# Nanobody substitutions against an Acinetobacter DUF2237 domain-containing protein

Target, the DUF2237 protein: MSYHPDPELNRLNVLGGALASCCFDPITGYYRDGFCHTGYADVGLHTVCAQMTSEFLSFSQRVGNDLTTPLPEVGFAGLQPGDFWCICVTRWVEAYQHQVAPPVKIHACHESVLQFVELETLMEYAV

Starting nanobody (VHH): DVQLVESGGGLVQPGGSLRLSCAASESISGVIALAWYRQGPGEQRELVAVIYLKRPNYYADSVKGRFTISRDNAKNMVYLLMSNLRPEDTAVYYCNRFDHLPWGQGTQVTVSS

This is the structural model for those sequences.
Amino acid sequence: MSYHPDPELNRLNVLGGALASCCFDPITGYYRDGFCHTGYADVGLHTVCAQMTSEFLSFSQRVGNDLTTPLPEVGFAGLQPGDFWCICVTRWVEAYQHQVAPPVKIHACHESVLQFVELETLMEYAV
Amino acid sequence: DVQLVESGGGLVQPGGSLRLSCAASESISGVIALAWYRQGPGEQRELVAVIYLKRPNYYADSVKGRFTISRDNAKNMVYLLMSNLRPEDTAVYYCNRFDHLPWGQGTQVTVSS
Repeated sequence: MSYHPDPELNRLNVLGGALASCCFDPITGYYRDGFCHTGYADVGLHTVCAQMTSEFLSFSQRVGNDLTTPLPEVGFAGLQPGDFWCICVTRWVEAYQHQVAPPVKIHACHESVLQFVELETLMEYAV
Repeated sequence: DVQLVESGGGLVQPGGSLRLSCAASESISGVIALAWYRQGPGEQRELVAVIYLKRPNYYADSVKGRFTISRDNAKNMVYLLMSNLRPEDTAVYYCNRFDHLPWGQGTQVTVSS
């Protein structure tokens, strides 16, 4: 096992514990393994495990991040309110700034989220 | 929302340099990821570079070592410094927040062989 000093490569959550799974059905994560971890190739930083709300999904569609329309060719069935999904930290922060941020599964959010969002702020949205 | 307008494109010889600029309508100091994309003739738009607040910048393999993305939060500007340009760098270049719509008009870069 190789130790990697880059904090983005570890499997720790924002509370310092082992990163919990986000969701397996629909299966999520940049690597489609159910976890919101990241690596160099994950340019979007899909590190926030968020529970979809109608408000967030509608907002996301308006700003060019359509999470509801199915893409059968890549096996994406579209998301419904209540689904959990690993979303880009940039999209969570954008939604927060527009006061429509979705709740998060705090133990499934990768620790690198803390580079951009205060833990106290994330905890306000914990489910 | 932030509007971004590209400029600085032009005609340049192979091996030359060019700096593209992207002017934002509002503060970008809180924007986590800003990106340059390009679209060559008959091609799909591709990601070229991303600048983050607290993460090393991303570069597509085709431009690593030749292109440098930077930002000036005080001036609300994003830049792409392109060096050692090649004919295959010919494209319309677009600047935006990472993975965000709508796209601007872009700025044309033509590298004559």

The site has a loop face and a helical face. On the first, target Gly39 to Leu45 offer backbone groups and nonpolar side chains, mostly to the binder's CDR2. On the second, target Thr90, Val93 and Phe116 form a largely nonpolar patch for CDR1, while Arg91 and Glu94 present charges to CDR3.

Structures and binding effects here are all computed, not measured. Numbering is sequential along each chain and follows no antibody scheme. Every substitution is in the binder, and each round starts from the parent, the best design so far.

## Round 1: His100 to Tyr

His100, in CDR3, hydrogen-bonds to target Glu94. Predicted binding deteriorates after the change to Tyr. The variant has no reliable pose, so its contacts are unknown; the larger, neutral ring may suit this acidic neighbor less well.

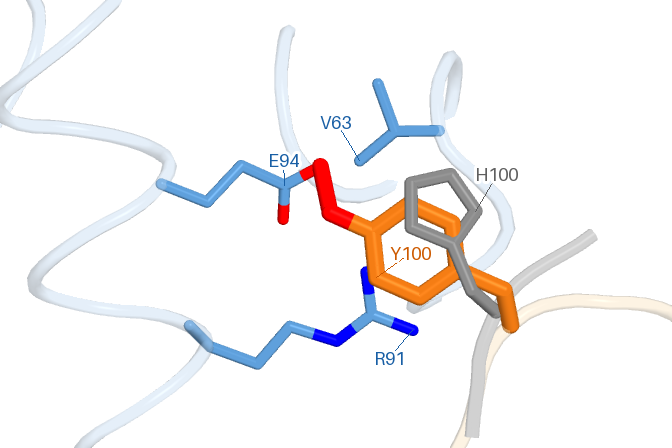
His100 to Tyr near target Val63, Arg91 and Glu94, with the old side chain gray, the new one orange and target residues blue. The close-ups each come from a single predicted structure, whose polar contacts are dashed; the discussion ignores those that don't recur across predictions.

## Round 2: Ile32 to Val and Val50 to Thr

Ile32, in CDR1, rests on target Thr90, Val93 and Phe116, and Val50, in CDR2, meets target Val43. The variant is predicted to be affinity-lowering, and its placement is uncertain. Val is a carbon shorter than Ile, and Thr puts a hydroxyl at a nonpolar contact, so either could erode packing.

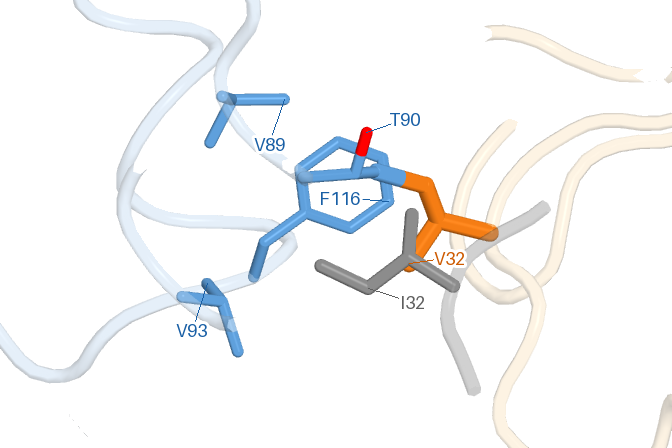
Ile32 to Val beside target Val89, Thr90, Val93 and Phe116.

## Round 3: Tyr58 to Asp and Arg97 to His

Tyr58, in CDR2, lies against target Tyr40 and Val43, while Arg97, in CDR3, forms a salt bridge with target Glu94. With Asp and His, modelled binding weakens. No dependable pose emerges. Losing either the aromatic surface or the long cationic side chain could be responsible.

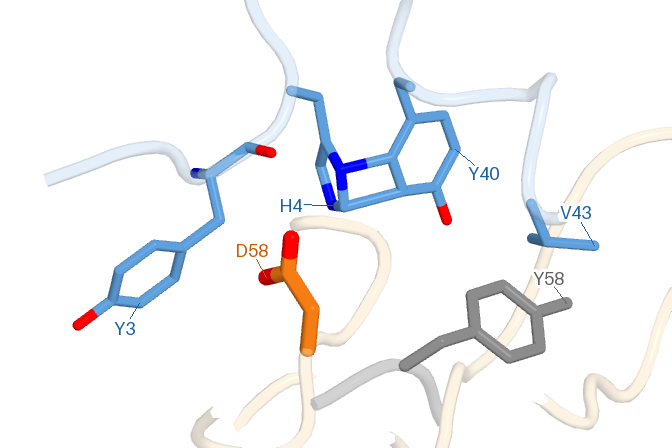
Tyr58 to Asp near target Tyr40 and Val43.

## Round 4: Ala33 to Asn

Ala33, in CDR1, only grazes target Thr90. After the change to Asn, computed binding deteriorates, and the starting design remains the parent. The new contacts are unresolved, but an amide may be costly to bury here without hydrogen-bond partners.

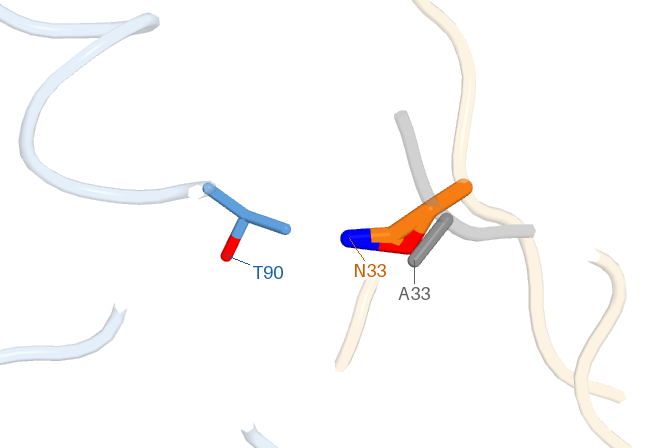
Ala33 to Asn, laid onto the parent's pose beside target Thr90.

## Round 5: His100 to Arg and Leu101 to Glu

In CDR3, His100 hydrogen-bonds to target Glu94 and Leu101 sits against target Gly64. This variant is predicted to be affinity-enhancing and becomes the parent.

Arg100 forms a salt bridge with target Glu94 and packs against both it and Val63. Glu101 keeps the Gly64 contact and adds a backbone-to-backbone hydrogen bond with target Val63. Arginine's reach and positive charge plausibly suit the carboxylate better than a mostly neutral histidine does, though either substitution could supply the gain.

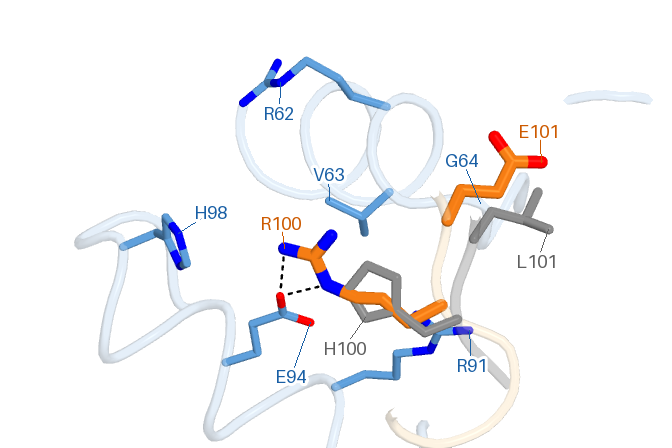
His100 to Arg and Leu101 to Glu among target Val63, Gly64, Arg91 and Glu94.

## Round 6: Arg55 to Lys and Phe98 to Lys

Arg55, in CDR2, hydrogen-bonds to the backbone of target Gly39 and leans on Leu45. Phe98, in CDR3, covers target Val43 and Gly44. With two lysines, predicted binding weakens sharply, leaving no trustworthy pose. Lys55 keeps the charge but lacks arginine's hydrogen-bonding geometry, and Lys98 brings charge to a nonpolar contact; both may hurt.

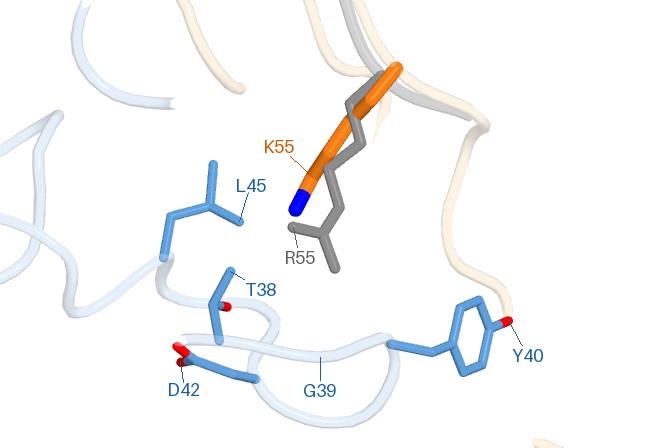
Arg55 to Lys, overlaid on the parent's pose near target Gly39, Asp42 and Leu45.

## Round 7: Arg55 to Leu and Glu101 to Gly

Arg55 contacts target Gly39 and Leu45, and Glu101 contacts target Val63 and Gly64. Modelled binding deteriorates greatly after these substitutions, and the binder cannot be placed with confidence. Leu has no side-chain donor for the Gly39 bond. Gly could still make a backbone bond, but may leave CDR3 too flexible.

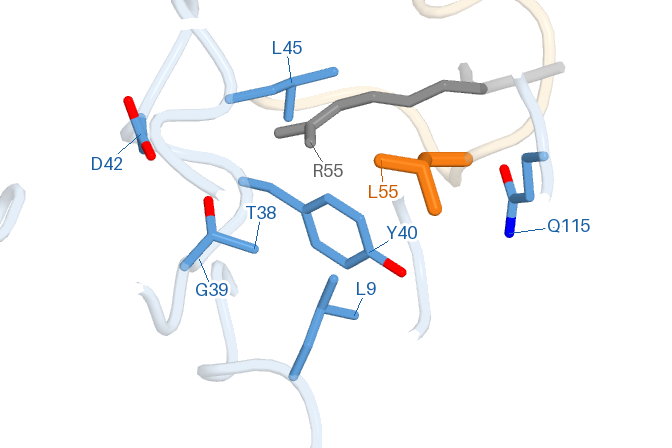
Arg55 to Leu near target Gly39, Tyr40 and Leu45.

## Round 8: Ile32 to Tyr

Ile32 sits on the patch formed by target Thr90, Val93 and Phe116. The Tyr variant is predicted to be strongly affinity-lowering. Its pose is unsettled, but the loss belongs to this substitution alone. A long, hydroxyl-tipped ring probably fits poorly where a compact aliphatic group sits.

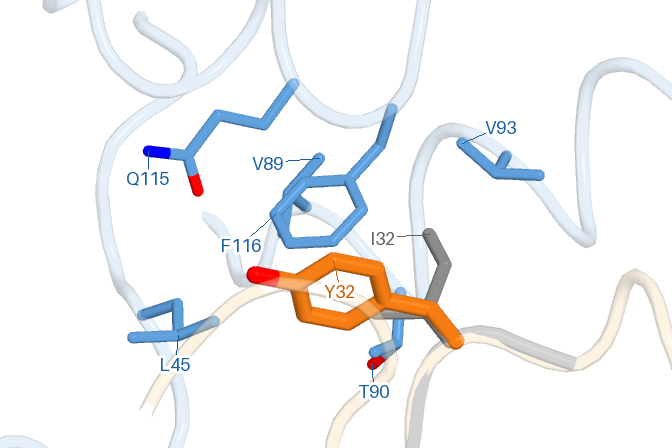
Ile32 to Tyr, laid onto the parent's pose against target Thr90, Val93 and Phe116.

## Round 9: Ile32 to Glu and Ala33 to Asp

Ile32 occupies the same patch, and Ala33 brushes target Thr90. With both made acidic, computed binding weakens severely. No credible pose results. The likely cost is stripping water from adjacent carboxylates against a mostly nonpolar surface.

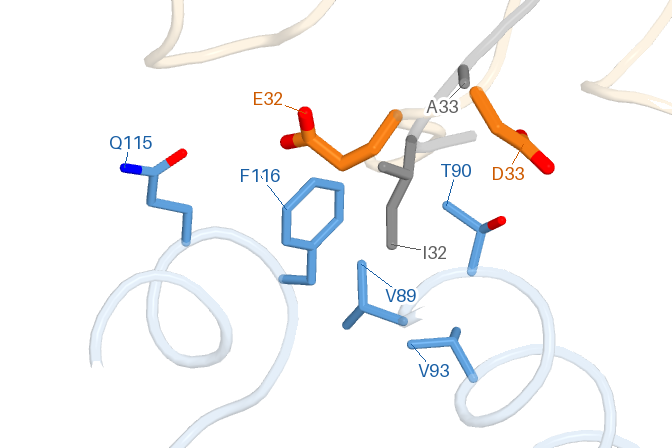
Ile32 to Glu and Ala33 to Asp facing target Val89, Thr90, Val93 and Phe116.

## Round 10: Ala33 to Leu

The methyl group of Ala33 scarcely reaches target Thr90. Predicted binding improves after the change to Leu, which is carried forward.

Leu33 itself makes only glancing contact with target Val43 and Thr90, but binder Ile32 now also packs against target Val89. The benefit may be partly indirect, with extra nonpolar bulk settling CDR1 onto the helical face. Asn is similar in size and fares worse than Ala in round 4, which suggests that polarity matters here.

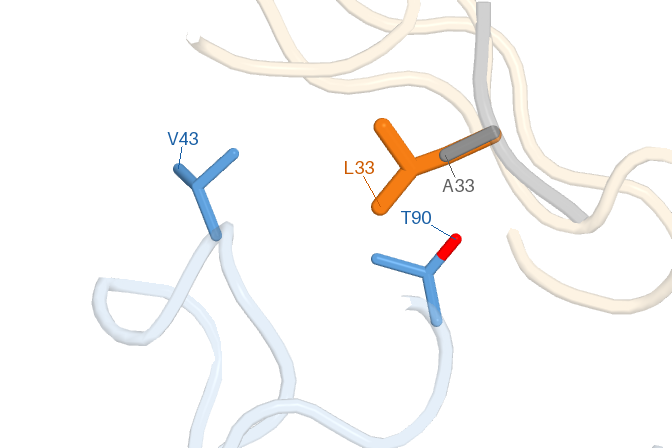
Ala33 to Leu beside target Val43 and Thr90.

## Round 11: Tyr52 to Trp and Arg55 to Tyr

Both CDR2 residues touch target Leu45 and hydrogen-bond to the target backbone, Tyr52 at Val43 and Arg55 at Gly39. The variant is computed to be strongly affinity-lowering, with no well-defined pose. Trp and Tyr can both donate hydrogen bonds, but their donors probably land in different places from the originals.

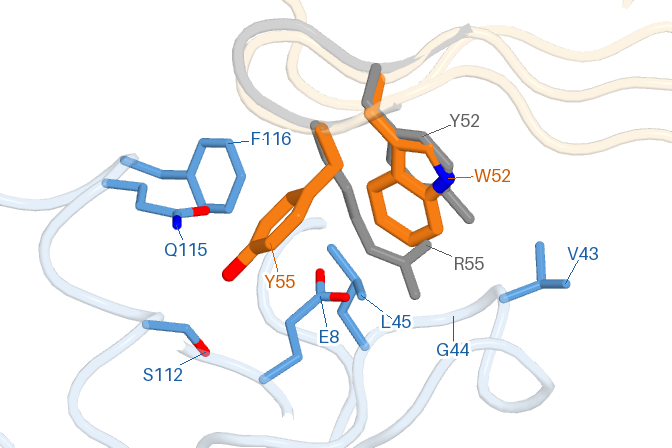
Tyr52 to Trp and Arg55 to Tyr, overlaid on the parent's pose near target Glu8, Val43 and Leu45.

## Round 12: Lys54 to Pro and Asn57 to Asp

In CDR2, Lys54 lies against target Gln115 and hydrogen-bonds to its backbone, while Asn57 skims target Tyr40. With Pro and Asp, predicted binding weakens greatly, and the contacts cannot be assigned. Proline may distort the loop, and the pair also makes CDR2 more negative.

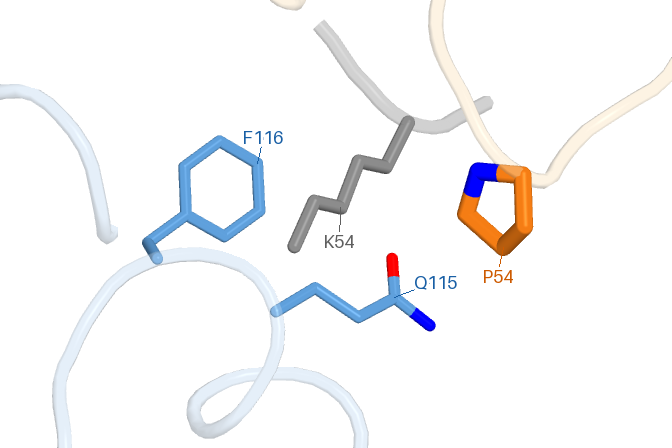
Lys54 to Pro next to target Gln115 and Phe116.

## Round 13: Phe98 to Ser

Phe98 packs against target Val43, Gly44 and Cys88, and its backbone hydrogen-bonds to target Arg91. Modelled binding deteriorates sharply after the change to Ser. There is no reliable pose to inspect. Since Ser retains the backbone groups, loss of the ring's packing is the likely cause.

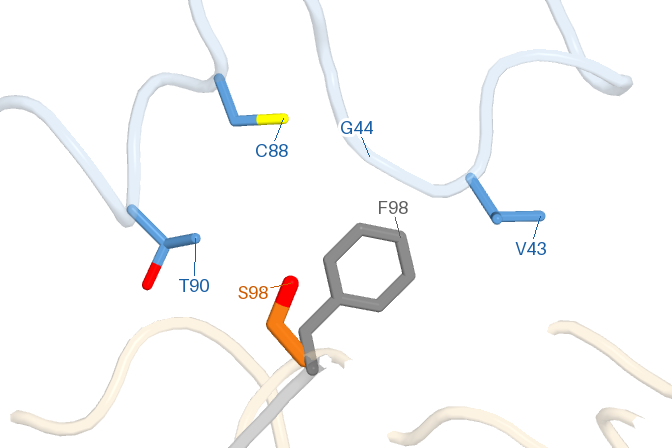
Phe98 to Ser near target Val43, Gly44 and Cys88.

## Round 14: Tyr59 to Val and Glu101 to Gln

Tyr59, in CDR2, lightly touches target Tyr40, and Glu101 meets target Val63 and Gly64. The variant is predicted to be affinity-preserving, and the parent is kept.

Val59 makes no consistent target contact. Gln101 retains the backbone bond to target Val63 and packs against Val63 and Gly64. Unless opposing effects cancel, neither the ring at 59 nor the charge at 101 appears to contribute much.

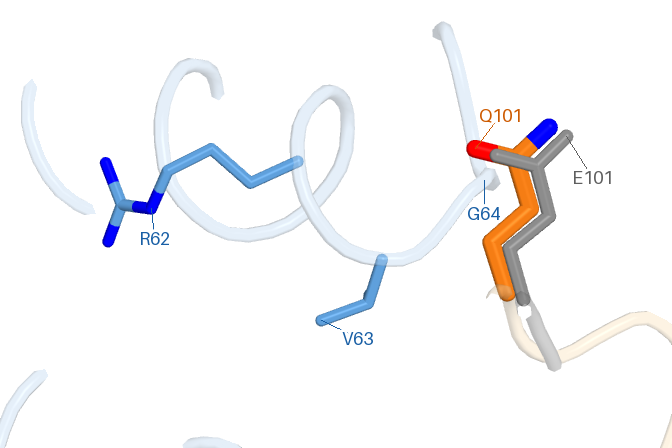
Glu101 to Gln alongside target Arg62, Val63 and Gly64.

## Round 15: Ile32 to Tyr and Lys54 to Thr

Ile32 contacts target Val89, Thr90, Val93 and Phe116, and Lys54 engages target Gln115. With Tyr and Thr, computed binding weakens severely and the pose is uncertain. Round 8 suggests that Tyr32 could explain this alone, so little can be said about Thr54.

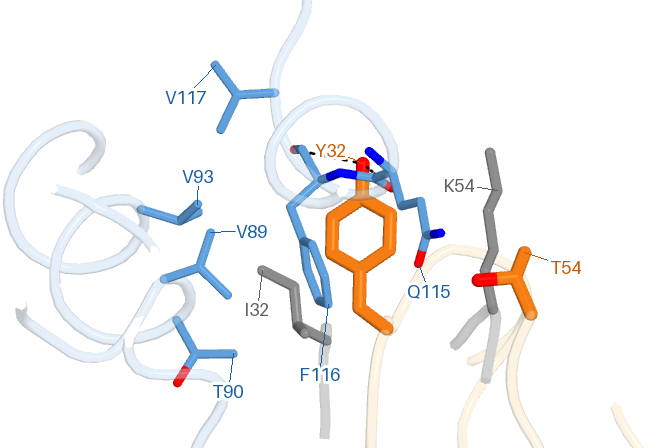
Ile32 to Tyr and Lys54 to Thr near target Val93, Gln115 and Phe116.

## Round 16: Tyr52 to Leu and Arg97 to His

Tyr52 bonds to the backbone of target Val43 and rests on Leu45; Arg97 now has only marginal contact with target Glu94. Predicted binding deteriorates greatly after these substitutions, with no firm placement. Loss of the tyrosine's hydrogen bond is a plausible cause, but His97 is also part of the weaker variant in round 3 and may contribute.

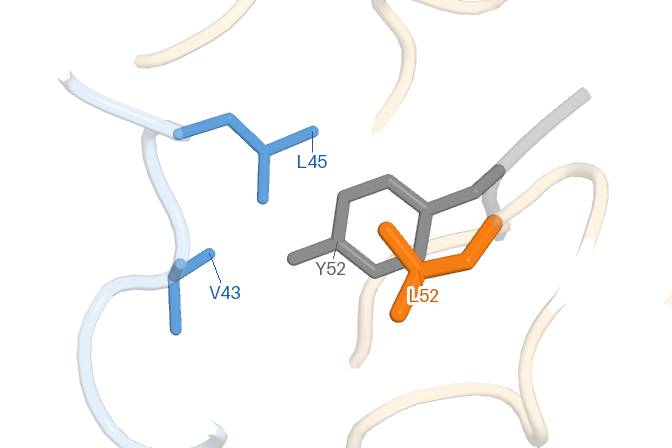
Tyr52 to Leu, laid onto the parent's pose beside target Val43 and Leu45.

## Round 17: Leu33 to Met and Asp99 to Asn

Leu33 grazes target Val43 and Thr90, and Asp99, in CDR3, hydrogen-bonds through its backbone to target Arg91. The variant is modelled as affinity-enhancing and becomes the parent.

Met33 packs against target Thr90, and Asn99 keeps the backbone bond. Some packing is lost elsewhere: binder Leu47 on target Val43, Lys54 on target Gln115, and Tyr58 on target Tyr40. Flexible Met may fit better than branched Leu, or removing a negative charge may help near target Glu94. The contacts alone do not explain the net gain.

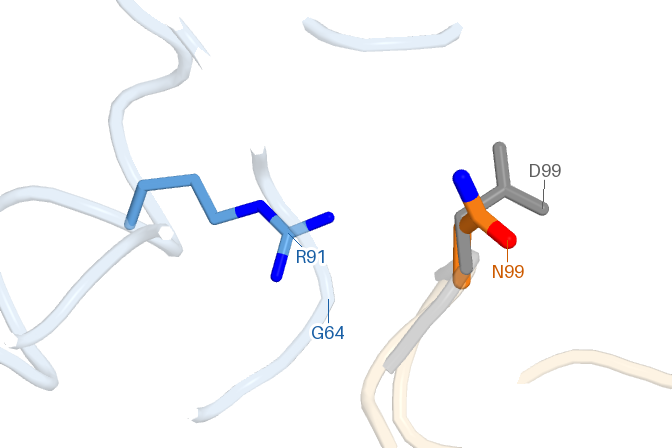
Asp99 to Asn near target Gly64 and Arg91.

## Round 18: Ile32 to Gln and Tyr52 to Asn

Ile32 covers the target's nonpolar helical patch, and Tyr52 holds target Val43 and Leu45. With two amides in their place, predicted binding weakens sharply. No convincing pose remains, perhaps because nonpolar packing is lost on both faces of the site at once.

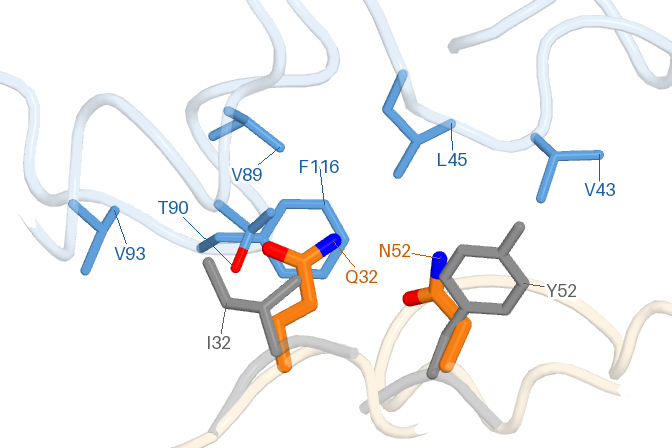
Ile32 to Gln and Tyr52 to Asn, overlaid on the parent's pose near target Val43, Leu45, Val93 and Phe116.

## Round 19: Phe98 to Val and Arg100 to Tyr

Phe98 covers target Val43 and Gly44, while Arg100 touches target Val63 and forms a salt bridge with Glu94. The variant is predicted to be strongly affinity-lowering and is not kept.

Val98 hardly reaches target Val43 and Gly44. Tyr100 packs against target Arg91 and Glu94, with a hydrogen bond replacing the salt bridge. Binder Arg55 also loses its packing and salt bridge with target Glu8, both present in this parent. In exchange, binder Met33 gains target Gly44 and Leu45, binder Leu47 regains Val43, and binder Asp1 is no longer near the like charge of Glu94. The lost ring and ion pairs probably outweigh these gains.

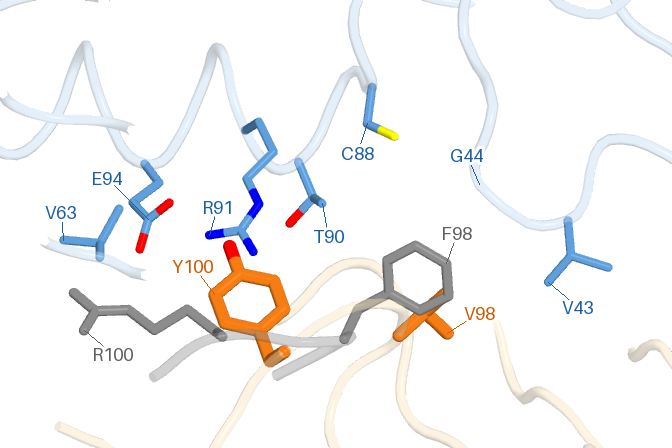
Phe98 to Val and Arg100 to Tyr among target Val43, Gly44, Arg91 and Glu94.

## The resulting design

The best design is the round 17 variant: DVQLVESGGGLVQPGGSLRLSCAASESISGVIMLAWYRQGPGEQRELVAVIYLKRPNYYADSVKGRFTISRDNAKNMVYLLMSNLRPEDTAVYYCNRFNREPWGQGTQVTVSS

It carries Ala33 to Met, Asp99 to Asn, His100 to Arg and Leu101 to Glu. Its predicted binding is far better than that of the starting design, and its interface is modelled with confidence.

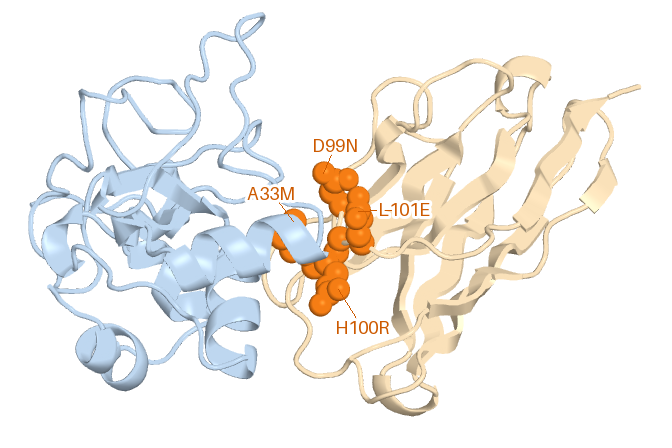
The whole final complex, with the target pale blue, the binder pale orange and the side chains that differ from the start as orange spheres.

## What this target wants from a binder

On the helical face, the predictions favor nonpolar, nonaromatic side chains in CDR1. Ile at binder position 32 covers target Val89, Thr90, Val93 and Phe116, and Leu or Met at 33 sits beside Thr90.

On the loop face, they favor Phe at binder position 98 over target Val43 and Gly44. They also favor keeping binder Tyr52 and Arg55, which pair hydrogen bonds to the target backbone with packing against Leu45, although the evidence for these two comes only from double substitutions.

Near target Glu94, the favored arrangement is a long cation, Arg, at binder position 100. Its neighbors at 99 and 101 hydrogen-bond through their backbones to target Arg91 and Val63, and appear to accept either an acid or its amide.

Single substitutions argue against Tyr at 32, polar Asn at 33 and small Ser at 98. Less directly, the predictions also disfavor acids in CDR1 and replacements that remove or reposition the hydrogen-bond donors of CDR2.